The binder covers a largely helical, acid-rich surface of a ChlI/MoxR AAA lid domain-containing protein, where glutamates and aspartates lie alongside a small nonpolar patch.

Target sequence: MQRVYEGINESVCTKIEIDDINRARDVVNDIHMEEKILDYIITIIQATRNPDEHKLDMSHLISFGASPRASIWLGKAAKAHAFLNSRGYVTPQDVKYLAPDVLRHRIILSYEAEAEGITTDDVIDNVLERIEVP

Starting nanobody sequence: EVQLVESGGGLVQPGRSLTLSCAASGFTFTKYAMGWYRQAPGKQRELVAAINNEGTKYIDSVRGRFTISRDNAKNSIYLQMNSLRPEDTALYYCARGLGRSVRGRFVDYWGQGTQVTVSS

Predicted structure:
């Protein structure tokens, strides 16, 4: 893939790359996401914000959870991952695979967690282990 | 599903030895700190020994007598308990710590425990 563009590059042959990008974007937008997968994504995000309500004993690790908008980004990333794997539908594994990349910089840890050498990836992995997979 | 299953407890006479085992499953074993806790009757659960990729730690009362070890191929940790004393009598728990720590607030999974009783 990679051929986005760098302005008009060296070759006329590369002009079709813009059309390919637009087609790929349309295909990704059409990738199927069942309601249960959307609910799973939302639950993951909410668990970082209100762990106690999801029966996760980790409020002492998180100073600030991922914003609700992160569910949109995780959904889009999961669709793109499905597309890159030649599938027309999203699976829970697409969500789990992308969740660290989407959430790593949208969660702020407590000082206590940082002093223990705990990372945001550790917290995300714990959430993914505990939240029921549809 | 994360599971920690202890075994190897029993009734032994003072001065004898036991080896406890904890079989772990459902997670990437080498990523986590692991430890042994114990809870004597009427007392709070206390850390006994811990192991991570950087080394081992022990409480003073067991140092030199107990050895924690880890077998990554079998996803297991062990506690070799030598020169057992009546005060070592307790329910022994396997624990997984989040990140590099197995201190109480950072333990995220506990086993069910295996009983060790040291008496004449």
């Amino acid at each position: 893939m990679q051929r986005v563009y760098e302005g008009i590059n060296e070759s006329v042959c590369t002009k079709i790359e813009i059309d390919d990008i637009n087609r790929a974007r349309d295909v990704v937008n059409d990738i199927h996401m069942e309601e249960k997968i959307l609910d799973y994504i939302i639950t993951i995000i909410q668990a970082t914000r209100n762990p106690d309500e999801h029966k996760l004993d980790m409020s002492h690790l998180i100073s600030f959870g991922a914003s609700p908008r992160a569910s949109i980004w995780l959904g889009k990333a999961a669709k793109a991952h499905a597309f890159l794997n030649s599938r027309g539908y999203v699976t829970p594994q697409d969500v789990k695979y992308l969740a660290p990349d989407v959430l790593r910089h949208r969660i702020i840890l407590s000082y206590e967690a940082e002093a223990e050498g705990i990372t945001t990836d550790d917290v995300i992995d714990n959430v993914l282990e505990r939240i029921e997979v549809p | 599903e994360v599971q920690l299953v202890e075994s190897g407890g029993g009734l032994v006479q003072p001065g004898r030895s036991l080896t406890l085992s904890c079989a772990a499953s459902g997670f990437t074993f080498t990523k986590y700190a692991m430890g042994w806790y114990r809870q004597a009757p009427g007392k709070q659960r206390e850390l006994v020994a811990a192991i991570n990729n950087e080394g081992t730690k022990y409480i003073d009362s067991v140092r030199g007598r107990f050895t924690i070890s880890r077998d990554n191929a079998k996803n297991s940790i062990y506690l070799q308990m030598n020169s057992l004393r009546p005060e070592d009598t307790a329910l022994y728990y396997c624990a997984r710590g989040l990140g590099r720590s197995v201190r109480g607030r950072f333990v995220d999974y506990w086993g069910q425990g295996t009983q060790v009783t040291v008496s004449s």

All structures here are predicted, and every binding outcome is computed from them rather than measured. Residues are numbered sequentially along each chain, not by an antibody scheme. Each step makes substitutions in the binder's CDR3 loop and is compared with the baseline, the best design so far.

## Step 1

Binder Arg96 forms a salt bridge with target Glu129, while Arg100 grazes target Glu116 and Gly117. With arginine 96 to asparagine and arginine 100 to asparagine, does the binder become less sticky?

Prediction: Yes, less sticky, and the starting design stays. No reliable bound arrangement emerges. Losing two positive charges beside an acidic surface probably hurts, though neither substitution is isolated.

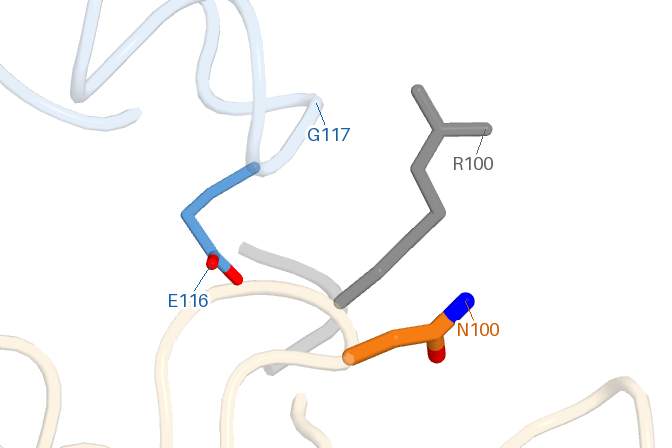
Arginine 100 (gray) to asparagine (orange), laid onto the earlier pose, with target Glu116 and Gly117 in blue. Dashes in these pictures mark polar contacts in a single prediction; the text goes by what most predictions agree on, which may be fewer bonds.

## Step 2

Binder Arg105 pairs with target Glu112 and contacts His60; binder Phe106 rests against target Leu61, Glu112, Glu116 and Ile118. What do arginine 105 to leucine and phenylalanine 106 to glycine do to affinity?

Prediction: They lower it, and the binder's placement becomes uncertain. A likely reason is that a salt bridge and aromatic packing disappear with no polar side chain to compensate.

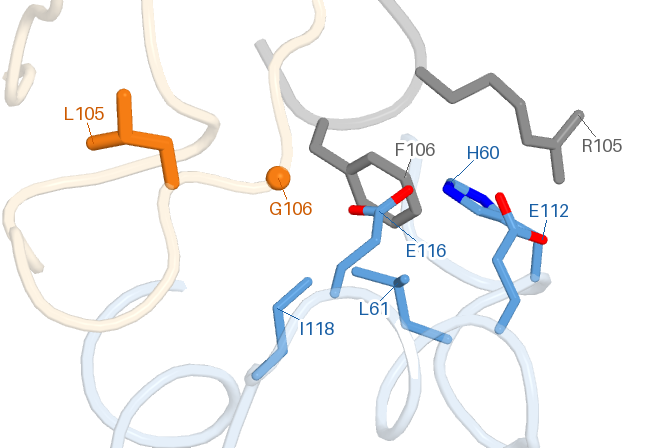
Arginine 105 to leucine and phenylalanine 106 to glycine, near target His60, Leu61 and Glu112.

## Step 3

Binder Leu98 lies against target Ile118 and Asn126, and Arg105 engages target His60 and Glu112. Do leucine 98 to isoleucine and arginine 105 to leucine weaken the interaction?

Prediction: Yes, they weaken it, leaving no dependable pose. Removing the charge is the more drastic chemical change, but this pair cannot assign blame.

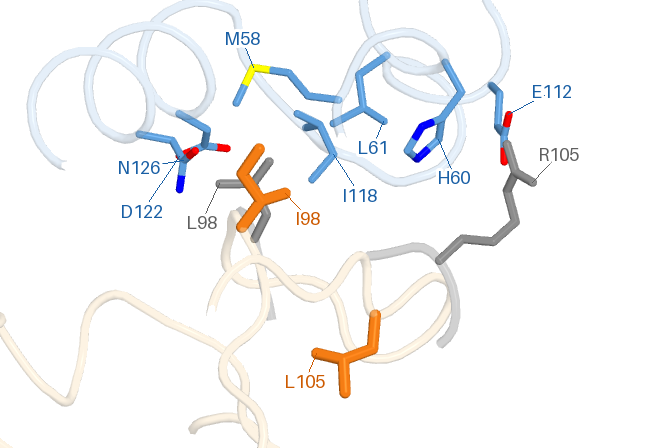
Leucine 98 to isoleucine and arginine 105 to leucine, near target His60, Glu112, Ile118 and Asn126.

## Step 4

Binder Ser101 hydrogen-bonds to target Glu116, while Arg105 holds target His60 and Glu112. Is serine 101 to tyrosine, with arginine 105 to leucine, bad news for binding?

Prediction: Yes, binding suffers, and the new contacts are uncertain. A bulky ring may fit poorly in serine's place, or the arginine's loss may suffice.

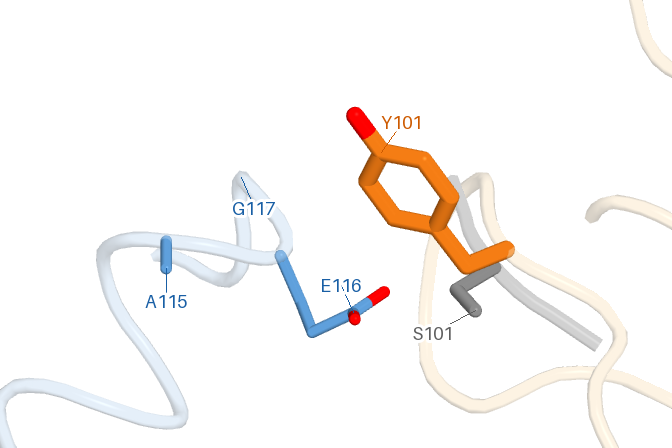
Serine 101 to tyrosine, laid onto the earlier pose beside target Ala115, Glu116 and Gly117.

## Step 5

Binder Arg100 brushes target Glu116 and Gly117, and Phe106 covers target Leu61, Ile118 and two glutamates. Where does the variant with arginine 100 to lysine and phenylalanine 106 to serine stand?

Prediction: Behind the baseline, without a trustworthy pose. Lysine preserves the charge, which suggests that this version of the loop relies on the ring's packing.

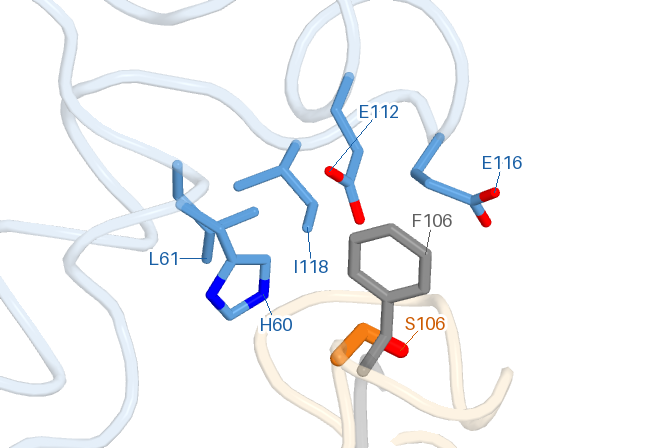
Phenylalanine 106 to serine, with target His60, Leu61, Glu112, Glu116 and Ile118.

## Step 6

Binder Leu98 touches target Ile118 and Asn126; binder Val102 has no lasting contact. With leucine 98 to isoleucine and valine 102 to isoleucine, does the binder become less sticky?

Prediction: No, it becomes stickier, and both substitutions join the baseline. Ile98 nestles against target Leu61 and Ile118, while Ile102 still has no consistent partner. A better nonpolar fit at 98 is plausible, though either change could contribute.

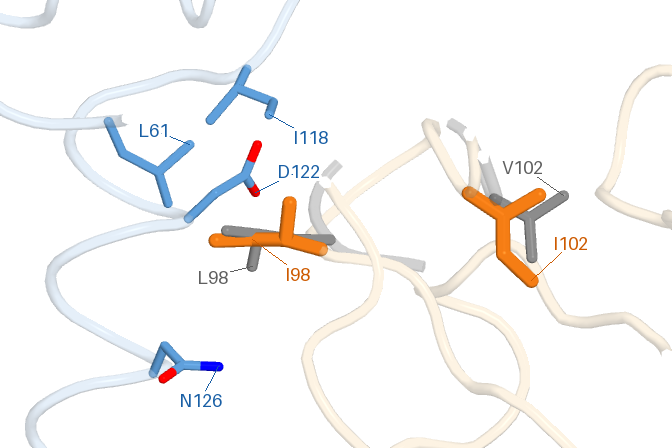
Leucine 98 to isoleucine and valine 102 to isoleucine, with target Leu61, Ile118, Asp122 and Asn126.

## Step 7

Binder Asp108 hydrogen-bonds to target Asn126 and, through its backbone, Arg130; it also sits near target Glu129. What does aspartate 108 to alanine do to affinity?

Prediction: It raises it greatly, and Ala108 is kept. The backbone bond survives, binder Arg96 gains a hydrogen bond to target Asn126, and binder Tyr109 gains one to Glu129. Removing repulsion between two carboxylates probably lets these neighbors settle in.

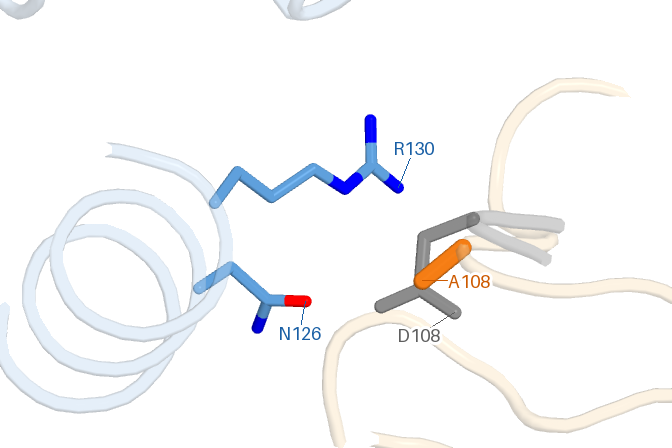
Aspartate 108 to alanine, with target Asn126 and Arg130.

## Step 8

Binder Arg105 forms a salt bridge with target Glu112, and meets His60 through packing and a backbone hydrogen bond. Does arginine 105 to leucine alone weaken the interaction?

Prediction: Yes, it weakens it. Leu105 finds no stable partner. Binder Arg103 loses its salt bridge to target Glu116, and Ala108 its bond to target Arg130. New contacts with target Asp122 and Glu116 apparently fail to compensate. This substitution may also explain part of the losses in steps 2 to 4.

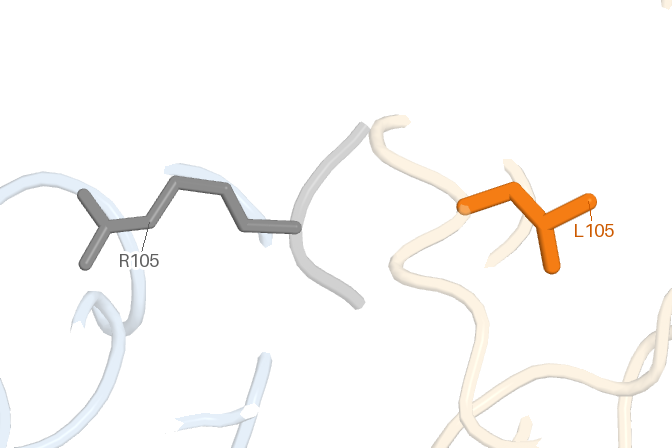
Arginine 105 to leucine, with the old binder laid onto the new pose.

## Step 9

Binder Gly97 makes no persistent target contact. Is glycine 97 to serine bad news for binding?

Prediction: Yes, binding suffers. Serine gains no partner, and binder Arg105 releases target His60, although Phe106 and Tyr109 add some packing. Glycine may permit a loop shape that serine disfavors.

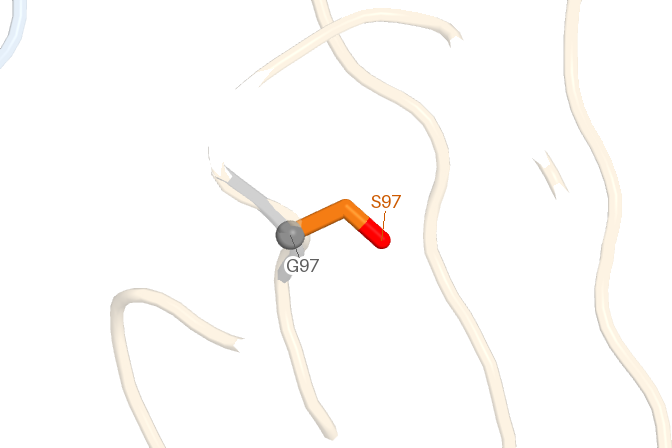
Glycine 97 to serine in close-up.

## Step 10

Binder Arg96 bonds with target Asn126 and Glu129, while Phe106 lies over target Leu61, Ile118 and nearby glutamates. Where does arginine 96 to histidine with phenylalanine 106 to lysine stand?

Prediction: Far behind the baseline, with no convincing pose. Shorter, mostly neutral histidine is unlikely to preserve the salt bridge, and lysine may suit the nonpolar patch poorly.

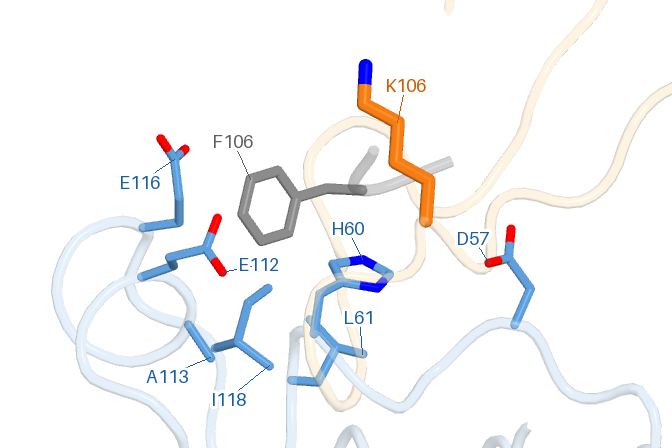
Phenylalanine 106 to lysine, laid onto the earlier pose near target Leu61, Glu112, Glu116 and Ile118.

## Step 11

Binder Arg105 still engages target His60 and Glu112, and Phe106 target Leu61, Glu112, Glu116 and Ile118. With arginine 105 to methionine and phenylalanine 106 to serine, does the binder become less sticky?

Prediction: No, it becomes stickier, and both are carried forward. Met105 only skims target Glu116, but Ser106 hydrogen-bonds to target His60 and Glu116. Binder Ile98 reaches target Met58, while Ser101 and Arg103 trade their bonds to the target's Glu116 side chain for its backbone at Glu116 and Ala115.

A hydrogen-bond network seems to replace the ring's packing. The same serine was part of a losing pair in step 5, so its value probably depends on the surrounding loop.

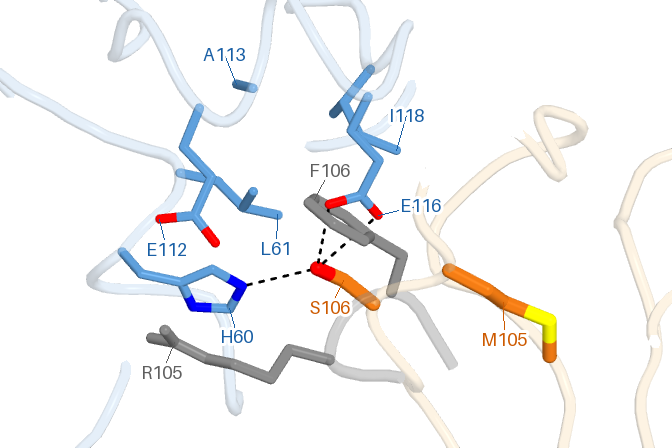
Arginine 105 to methionine and phenylalanine 106 to serine, near target His60, Glu112 and Glu116.

## Step 12

Binder Gly99 lightly touches target Ile118 and Asp122, and Ser106 bonds to target His60 and Glu116. What do glycine 99 to alanine and serine 106 to proline do to affinity?

Prediction: They lower it. Ala99 presses on target Asp122, and Pro106 on target Leu61 and Ile118. Proline has neither a hydroxyl nor a backbone NH, so the added packing probably cannot repay the lost hydrogen bonds.

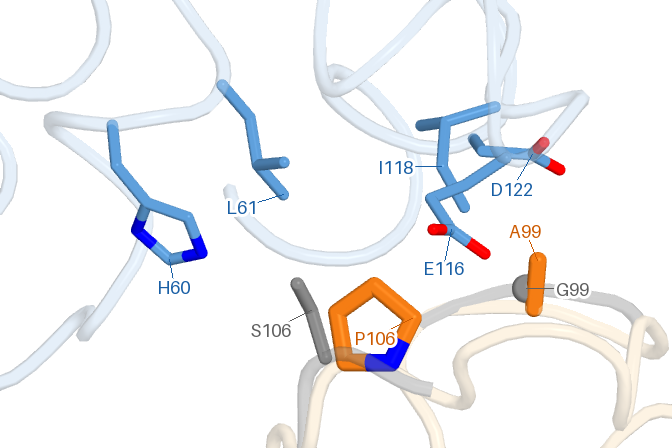
Glycine 99 to alanine and serine 106 to proline, with target His60, Leu61, Glu116, Ile118 and Asp122.

## Step 13

Binder Gly99 sits by target Ile118 and Asp122, while Tyr109 both leans on and hydrogen-bonds to target Glu129 and Arg130. Do glycine 99 to aspartate and tyrosine 109 to arginine weaken the interaction?

Prediction: Yes, severely. The binder docks differently, with Asp99 pairing with target Arg130 and Arg109 bonding to the backbone of target Gly117. Repulsion from Asp122 and loss of the tyrosine's contacts could both disfavor the earlier pose.

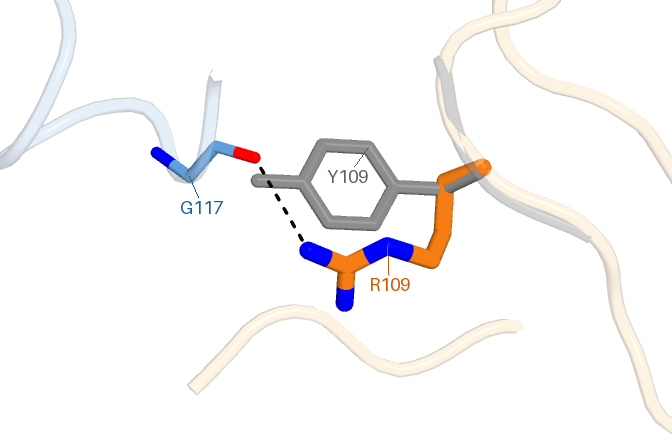
Tyrosine 109 to arginine beside target Gly117, with the old binder laid onto the new pose.

## Step 14

Binder Arg96 holds target Asn126 and Glu129; binder Ser101 bonds to the backbone of target Glu116 and touches Gly117. Is arginine 96 to histidine, with serine 101 to valine, bad news for binding?

Prediction: Yes, binding suffers badly, and no clear pose emerges. Valine lacks serine's hydroxyl, but a second large loss involving His96 also points toward the missing arginine.

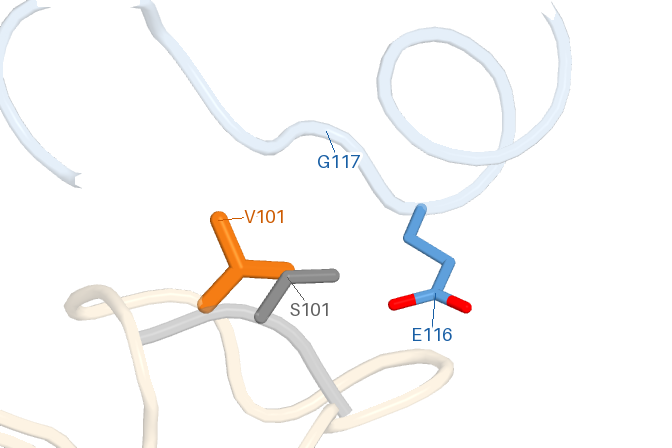
Serine 101 to valine, with target Glu116 and Gly117.

## Step 15

Binder Ile98 fits against target Met58, Leu61, Ile118 and Asn126. Where does isoleucine 98 to arginine stand?

Prediction: Far behind the baseline. Arg98 bonds to the backbone of target Leu56 and Asp57 but abandons Leu61 and Ile118. Binder Arg96, Arg103 and Ser106 lose their bonds to target Asn126, Ala115 and His60, respectively. Even on an acidic target, this spot appears to need a nonpolar side chain.

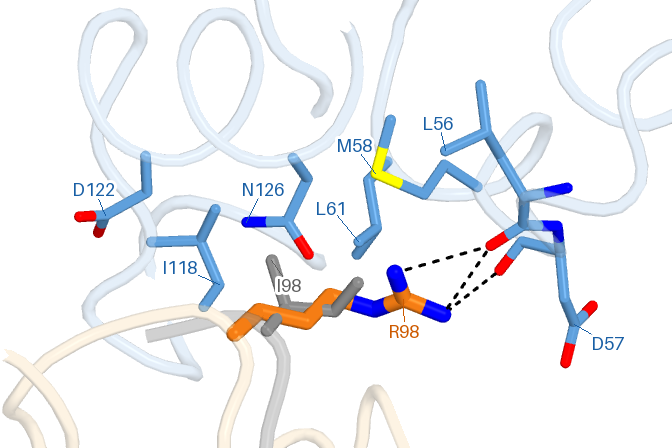
Isoleucine 98 to arginine, near target Leu56, Asp57, Met58, Leu61 and Ile118.

## What the predictions favor

The best design comes from step 11 and is predicted to bind far better than the start. It carries Ile98, Ile102, Met105, Ser106 and Ala108.

Final sequence: EVQLVESGGGLVQPGRSLTLSCAASGFTFTKYAMGWYRQAPGKQRELVAAINNEGTKYIDSVRGRFTISRDNAKNSIYLQMNSLRPEDTALYYCARGIGRSIRGMSVAYWGQGTQVTVSS

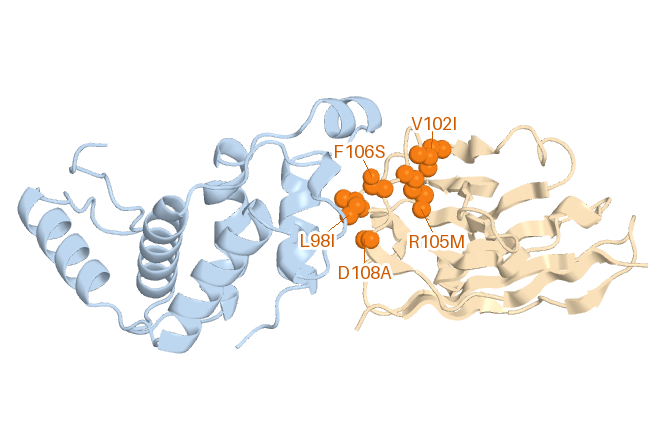
The final complex, with the target pale blue, the binder pale orange and the changed side chains as orange spheres.

The predictions favor a branched nonpolar residue at binder position 98, against target Met58, Leu61 and Ile118. Around it, they favor partners for the target's acids: Lys31 for Asp125, and Arg96 and Tyr109 for Glu129, though none of these was changed alone. Position 108 does better small and uncharged. Serines at 101 and 106 supply hydrogen bonds around target Glu116, with Ser106 favored alongside Met105 in the later loop.

They argue against an acid at 108, arginine at 98, leucine at 105 and serine in place of Gly97. Paired substitutions also suggest leaving Arg96, Gly99 and Tyr109 intact, and avoiding glycine, lysine or proline at 106.